# Nanobody against a MraZ domain-containing protein: interface mutations, variant by variant

Target, the MraZ domain-containing protein from Phycisphaerae: MKFFGEVANQPVDPKGRLTIPKQFRAGLEEESQIFLHKYQLEVLRLVPFSTLKKEAKKYKKRAKARHLAREEFFRTFTPVTLDSQGRLLIPGVLRESYVSGDKVFVSGLGDYIKLYFNTSVEEIPDGKEHLDQIDSSA
Starting nanobody: QVKLEESGGGLVQAGGSLRLSCAASGRTFDIIEMGWFRQTPGKERELVAAIYWIDGDTHYADSVKGRFTISRDNAKSTVYLQMNSLKPEDTAVYYCAALLYSSPRIYWGPGTQVTVSS

Predicted structure:
């Protein structure tokens, strides 16, 4: 597990680039690929390839049991790159759907990162939701 | 694509209850999650409640926990928001939203007004 902690008010620049908090960059740079994931209505995940492989294995079992197409899972992921300044570009259509302001709340959840949109920074759960998810993941 | 239509908004006294409905039509088999946002003038939309379509897992904004309940009827492709113990602060336009597997867009309903008088 590589990603811990929360950072409020991360800026999205005029070109649509999100600055990734420094504490998360090394863990992302270790990976051959990283992905934005359509996770929830207000949340994109930032998912390293090692985590995607584990989740694809679990989804494959679940999809077979529920007769879901494998394509549906993979369509929810978009490959992205981290630039030399620690920024990533949120692709245009995802930006249009998720980005309503110029700030993002960033939360590390061990194996991946959550990017929260469309919430007041004063209304984002202060740590209760993260603690509950960490406990559930254990 | 999906089309979303909300109903059940209106005027209610503080302490009262309302139930919102949102019916989805179109590619409803493609839904990942549906939920409710609310917006007051001059502010950004905020999440109120959402439900995962595949397993029924729910989540809520802290300001509504214990008072609001989201539920679904998969056969009708409909989500409900039961709003109890309403406060004047809950006054807003409530929007239904849907996230789909095969579309990068979030789909929005036209919104329904909820007004809570003191």
């Amino acid at each position: 597990m590589k990603f811990f902690g929360e950072v409020a008010n991360q800026p999205v620049d005029p070109k649509g680039r999100l600055t990734i908090p420094k504490q998360f960059r090394a863990g992302l740079e270790e990976e051959s690929q990283i992905f934005l994931h359509k996770y929830q209505l207000e949340v994109l995940r930032l998912v390293p390839f090692s985590t995607l492989k584990k989740e694809a294995k679990k989804y494959k079992k679940r999809a077979k049991a529920r007769h879901l197409a494998r394509e549906e899972f993979f369509r929810t992921f978009t490959p992205v790159t981290l630039d030399s300044q620690g920024r990533l570009l949120i692709p245009g259509v995802l930006r249009e759907s998720y980005v309503s302001g110029d700030k993002v709340f960033v939360s590390g959840l061990g194996d991946y990162i959550k990017l929260y949109f469309n919430t007041s920074v004063e209304e984002i759960p202060d740590g209760k939701e993260h603690l509950d998810q960490i406990d559930s993941s254990a | 694509q999906v089309k979303l239509e909300e109903s059940g908004g209106g005027l209610v006294q503080a302490g009262g209850s309302l139930r919102l409905s949102c019916a989805a039509s179109g590619r409803t088999f493609d839904i990942i999650e549906m939920g409710w946002f609310r917006q007051t003038p001059g502010k950004e939309r905020e999440l109120v409640a959402a439900i995962y379509w595949i397993d029924g897992d729910t989540h809520y904004a802290d300001s509504v926990k214990g008072r609001f309940t989201i539920s679904r009827d998969n056969a009708k492709s409909t989500v409900y928001l039961q709003m109890n113990s309403l406060k004047p602060e809950d006054t807003a336009v409530y929007y239904c939203a849907a996230l789909l597997y095969s579309s990068p867009r979030i789909y929005w309903g036209p919104g329904t007004q909820v007004t809570v008088s003191s």

MraZ proteins are bacterial DNA-binding transcription regulators. Every structure here is a computer model, and every effect is read from how a structure prediction model rates the interface; nothing is measured. Numbering runs sequentially along each chain, so it won't match antibody numbering schemes.

The site on the target centres on a strand, Lys38 to Gln40, that runs into a loop at Leu41 and Glu42. Helices flank it, one side offering Arg62, Arg66, Glu72, Arg75 and Thr76, the other Val93, Ser97 and Tyr98. It is a mixed surface: greasy patches, charges of both signs and exposed backbone.

In the starting model, the nanobody covers this mostly with CDR3. Its Leu99 and Ile106 pack against the target's Leu41, while the backbones of Leu100, Tyr101 and Ser103 hydrogen-bond to Lys38. From CDR1, the Glu33 side chain hydrogen-bonds to the backbone of Leu41. From CDR2, the Tyr52 side chain does the same to the backbone of Tyr39, and Ile54 sits on Arg66.

Each variant below is compared with the running best, which at first is the starting design.

## 1. I54E, Y101D and S102E

This variant is predicted to diminish binding, so the starting design stays the running best. Ile54 in CDR2 packs on the target's Arg66, and in CDR3 Tyr101 lies against Glu72 and Thr76 while Ser102 touches Arg75. The model gives no reliable placement for the three replacements. A likely contributor is Y101D, which brings a negative charge towards the target's Glu72. The other two acids would face arginines, which looks favourable on paper, but the trio can't be separated.

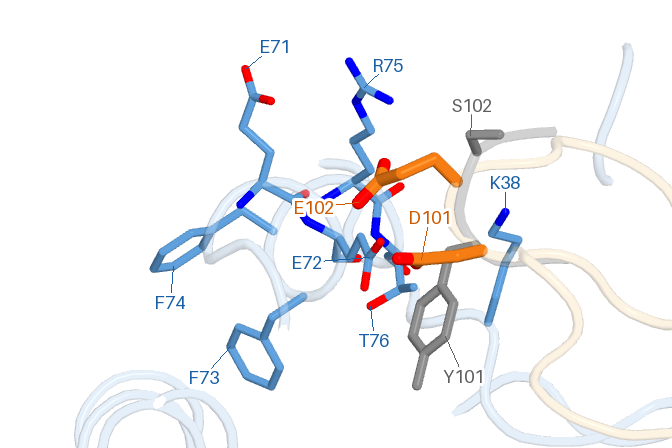
Y101D and S102E in CDR3, with the old side chains in gray, the new ones in orange and target residues including Lys38, Glu72 and Arg75 in blue. Each close-up shows one of several predicted models, with close polar atoms joined by dashes; some don't hold up in repeat predictions, and the text doesn't count them.

## 2. S103A and I106T

The pair ranks worse than the running best and is dropped. Both positions are in CDR3. Ser103 hydrogen-bonds to the target's Lys38 through its backbone, a bond that alanine could in principle keep. Ile106 packs on Leu41, Ser97 and Tyr98 of the target, and its backbone bonds to Ser97. Threonine is more polar than isoleucine, which probably suits that greasy contact less well. The new contacts aren't reliably modelled, so this remains an inference.

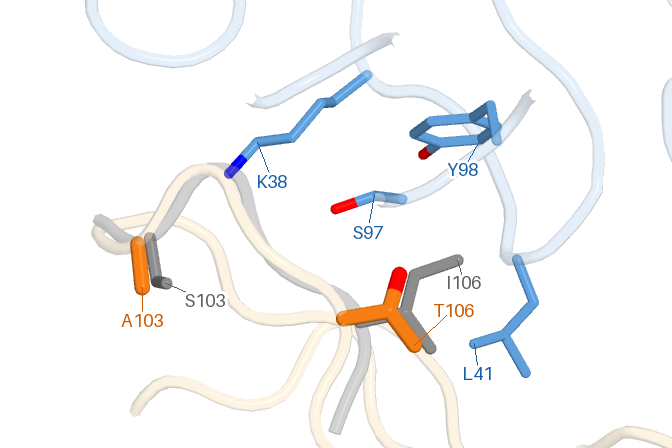
S103A and I106T beside the target's Lys38, Leu41, Ser97 and Tyr98.

## 3. G35L and I54R

Expected to be a weaker binder, this variant leaves the running best unchanged. Gly35, at the end of CDR1, only grazes the target's Leu41. Ile54 in CDR2 rests on Arg66 and also reaches it with a backbone hydrogen bond. The I54R mutation would set a positive charge beside the target's own arginines, and that repulsion may be part of the problem. How much G35L adds is unknown.

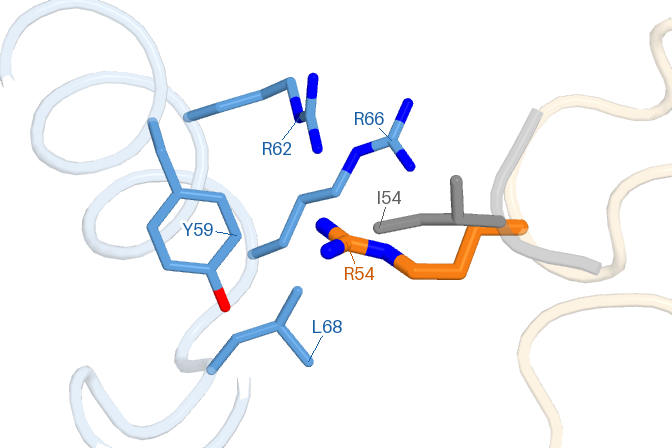
I54R laid onto the earlier pose, near the target's Tyr59, Arg62, Arg66 and Leu68.

## 4. Y52K, L100F and I106T

Binding is again predicted to diminish, and the starting design holds its place. In CDR2, the Tyr52 side chain hydrogen-bonds to the backbone of the target's Tyr39 and packs on Gln40. In CDR3, Leu100 contributes a backbone bond to Lys38, and Ile106 fills its spot by Leu41 and Tyr98. I106T makes its second appearance in a weaker variant, which fits the idea that a more polar residue is a poor match there. It has had company both times, though, so the case isn't closed.

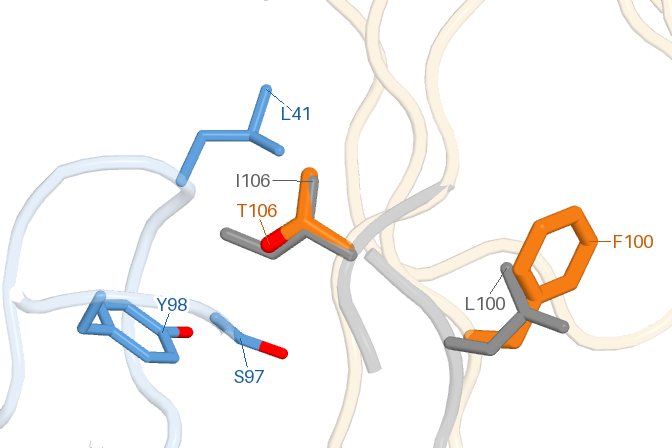
L100F and I106T laid onto the earlier pose, with the target's Leu41, Ser97 and Tyr98.

## 5. E33L and Y52L

This one ranks worse, and neither mutation is kept. Glu33 in CDR1 packs on the target's Gln40 and Leu41, and its side chain hydrogen-bonds to the backbone of Leu41. It does so despite sitting near Glu42, which has the same charge. Leucine can't form a side-chain hydrogen bond, so E33L plausibly costs that anchor. Y52L would remove the bond to Tyr39 in the same way, but this pair can't show whether that matters.

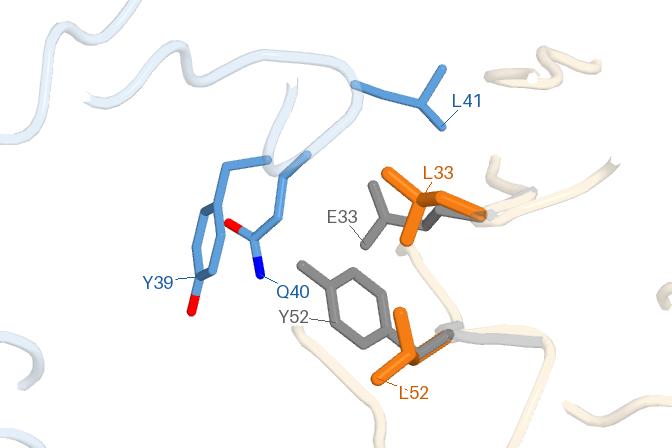
E33L and Y52L laid onto the earlier pose, near the target's Tyr39, Gln40 and Leu41.

## 6. E33F, G35D and I106M

The triple is expected to be a weaker binder than the starting design, which remains the running best. Glu33 changes again, this time to an aromatic residue that is equally unable to replace the side-chain bond to the target's Leu41 backbone. That loss is the simplest candidate for the drop. G35D adds a charged side chain where glycine has none, and I106M keeps a greasy residue by Leu41 and Tyr98 but changes its shape. The three effects can't be told apart.

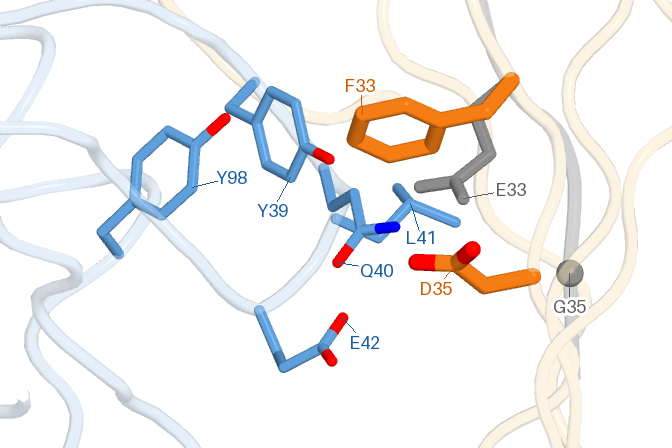
E33F and G35D laid onto the earlier pose, with target residues including Gln40, Leu41 and Glu42.

## 7. A50G and Y101F

This variant ranks worse too, so nothing carries forward. Ala50, at the start of CDR2, makes only a light contact with the target's Leu41. Y101F is the gentlest change possible at its position: it keeps the ring that lies on Glu72 and Thr76 and removes only the hydroxyl. The hydrogen bond to Lys38 comes from the backbone of Tyr101, not from that hydroxyl. The listed contacts therefore don't explain the result.

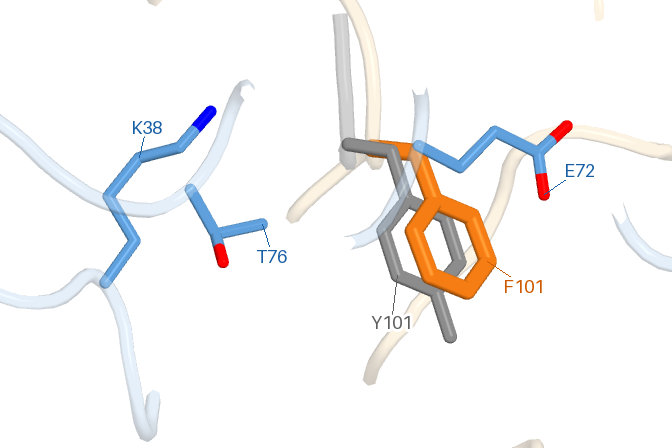
Y101F laid onto the earlier pose, beside the target's Lys38, Glu72 and Thr76.

## 8. M34G and Y52Q

The pair is predicted to boost binding and becomes the running best. The contacts would not have suggested it. Gln52 in CDR2 only brushes the target's Tyr39 and Gln40, so the hydrogen bond and packing of Tyr52 are gone. Position 34 in CDR1 touches Leu41 lightly both before and after. The gain has no visible source in the interface, and it can't be assigned to either mutation. It does suggest that the contacts of Tyr52 are dispensable.

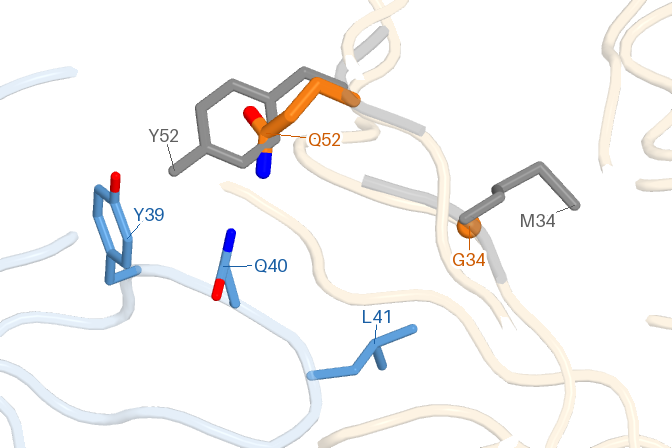
M34G and Y52Q near the target's Tyr39, Gln40 and Leu41.

## 9. I32Q and G34M

Here the variant ranks better than the running best and replaces it. G34M restores the original methionine, which again touches the target's Leu41 only lightly. The clearer change is at position 32 in CDR1. Ile32 merely skims Lys38, Tyr39 and Thr76, whereas the Gln32 side chain hydrogen-bonds to the backbone of Lys38. A polar side chain facing exposed strand backbone is a sensible reason for the gain, although G34M may share in it.

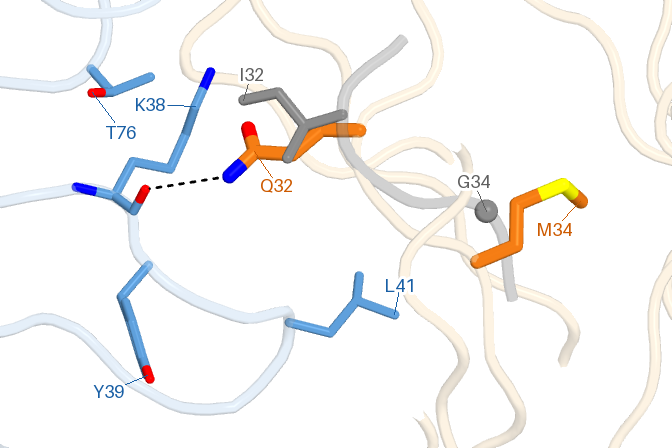
I32Q and G34M with the target's Lys38, Tyr39, Leu41 and Thr76.

## 10. L99H and Y101Q

Binding is predicted to diminish sharply, so the running best stands. Both residues are in the heart of CDR3. His99 still packs on the target's Lys38, Gln40 and Leu41, as Leu99 does, and Gln101 still lies on Glu72, but the backbone bond from position 101 to Lys38 disappears. Histidine is also more polar than leucine, which may make it a poorer partner for Leu41. The size of the drop belongs to the pair.

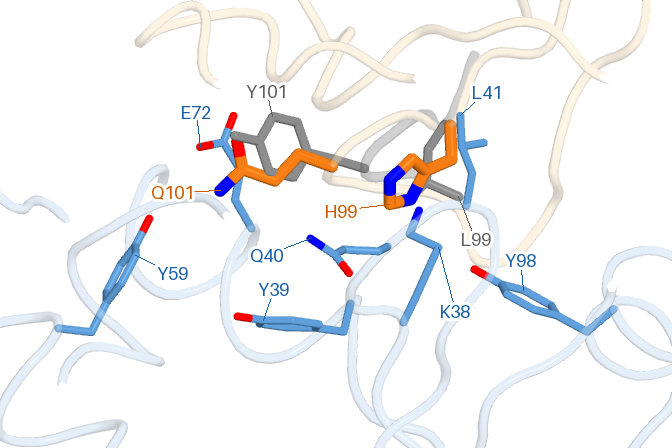
L99H and Y101Q near target residues including Lys38, Gln40, Leu41 and Glu72.

## 11. D55A and A98R

This variant is expected to be a weaker binder, and the running best is unchanged. Asp55 in CDR2 has no steady partner on the target in the current model, and Ala55 gains only a faint touch on Ser136. In CDR3, position 98 grazes Leu41 whether it is alanine or arginine. These contacts are too similar to account for the loss.

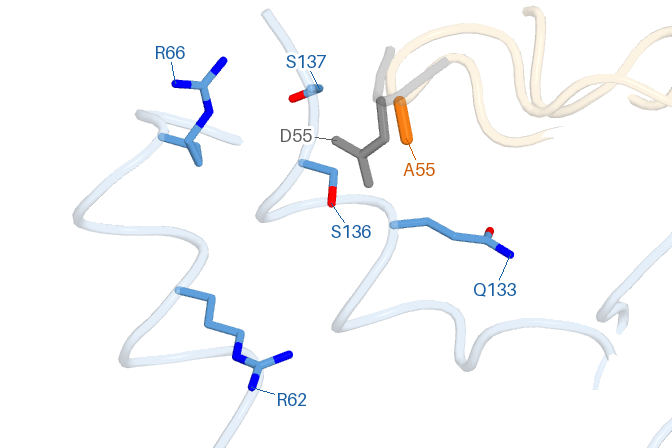
D55A with the target's Arg62, Arg66, Gln133, Ser136 and Ser137.

## 12. R105Y and I106V

A large predicted loss follows, and both mutations are discarded. In CDR3, Tyr105 packs on the target's Val93 just as Arg105 does. Val106 keeps Ser97 and Tyr98 but loses Leu41 and the backbone bond to Ser97. Valine is smaller than isoleucine, so it may simply fill the spot less well. The whole pose also shifts, breaking backbone bonds from Leu47 to Asn118 and from Tyr101 to Lys38, so the blame can't be pinned on one residue.

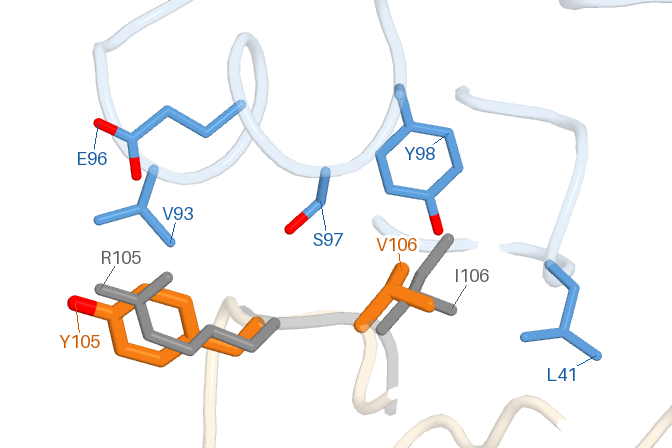
R105Y and I106V beside the target's Leu41, Val93, Glu96, Ser97 and Tyr98.

## 13. F29D, D30S and I31L

The triple ranks better and is the new running best. All three residues are in CDR1, and none of the replacements has a steady contact with the target. What goes away is Asp30, whose negative charge lies close to the target's Glu72; neutral serine probably relieves that repulsion. Elsewhere, Ile54 now packs on Leu68, while Tyr101 loses its backbone bond to Lys38. The separate shares of F29D and I31L are unknown.

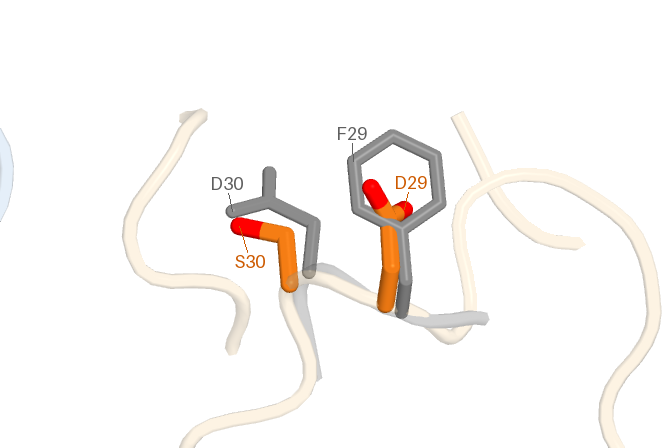
F29D and D30S in CDR1, with no target residue close enough to be drawn.

## 14. G35S, D55Y and P104R

This variant ranks far worse, and the running best stays in place. In that design, Asp55 forms a salt bridge with the target's Arg62 and Arg66, and Pro104 in CDR3 packs on Val93. Tyrosine carries no negative charge to offer those arginines, so losing the salt bridge is a reasonable suspect. G35S and P104R change at the same moment, and the new side chains have no dependable placement.

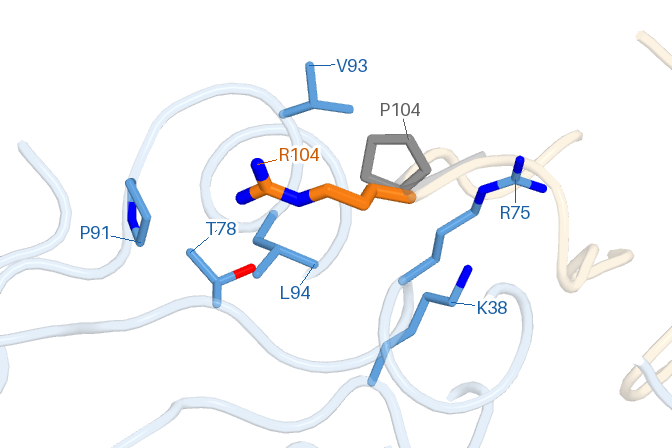
P104R laid onto the earlier pose, near target residues including Lys38, Arg75 and Val93.

## 15. G35Y and Y101R

Binding is predicted to fall steeply, and the mutations are not kept. Y101R puts a positive charge near the target's Glu72, which might look attractive, but it gives up the tyrosine that lies on Glu72 and Thr76. G35Y places a large ring where glycine only grazes Leu41, and that bulk may be hard to accommodate. Which mutation does more harm is unresolved.

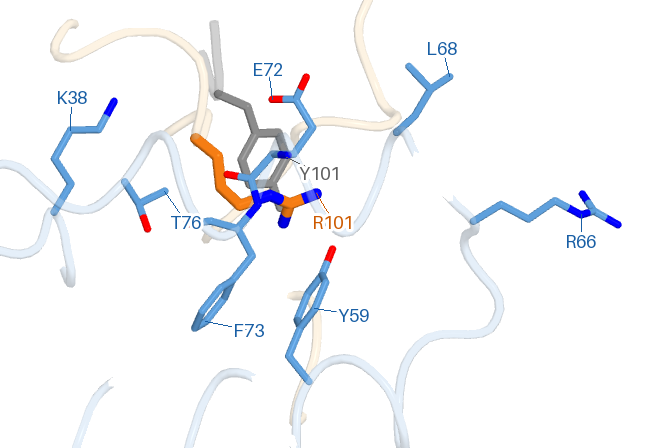
Y101R with target residues including Lys38, Glu72 and Thr76.

## The overall best

The best design is the one from variant 13. It differs from the start by F29D, D30S, I31L, I32Q and Y52Q, with Met34 back in place, and it ranks far better than the starting nanobody.

Final nanobody: QVKLEESGGGLVQAGGSLRLSCAASGRTDSLQEMGWFRQTPGKERELVAAIQWIDGDTHYADSVKGRFTISRDNAKSTVYLQMNSLKPEDTAVYYCAALLYSSPRIYWGPGTQVTVSS

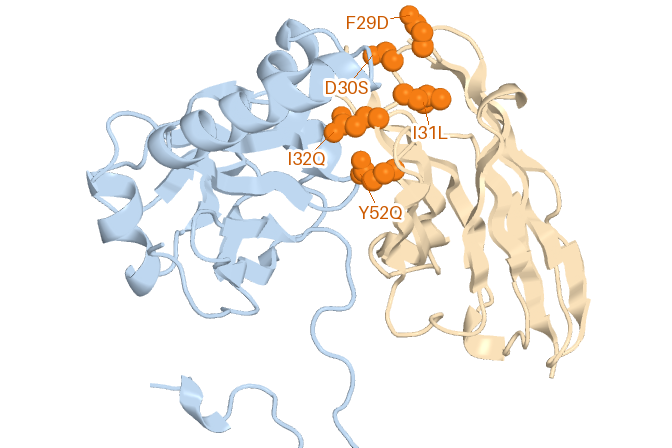
The whole final complex, with the target in pale blue, the nanobody in pale orange and the side chains that differ from the start as orange spheres.

## What this target wants from a binder

The predictions favor a greasy CDR3 core over the target's Leu41. Leu99 and Ile106 supply it, and threonine, methionine and valine at 106 all appear in weaker variants. Tyr101, over Glu72 and Thr76, seems just as hard to replace: Asp, Phe, Gln and Arg each come with a loss, though never alone.

Around that core, the strand and loop backbone calls for polar side chains. Glu33 reaches Leu41, and Gln32 reaches Lys38. At position 52, glutamine is tolerated or better, even with little contact.

Charge should follow the local surface. An acid at 55 suits Arg62 and Arg66, whereas an acid at 30, near Glu72, is best avoided. Position 54 looks better greasy than charged, and position 35 looks best left as glycine, since every side chain placed there sits in a weaker variant. Most of these mutations were made in groups, so these are leanings to test one at a time, not rules.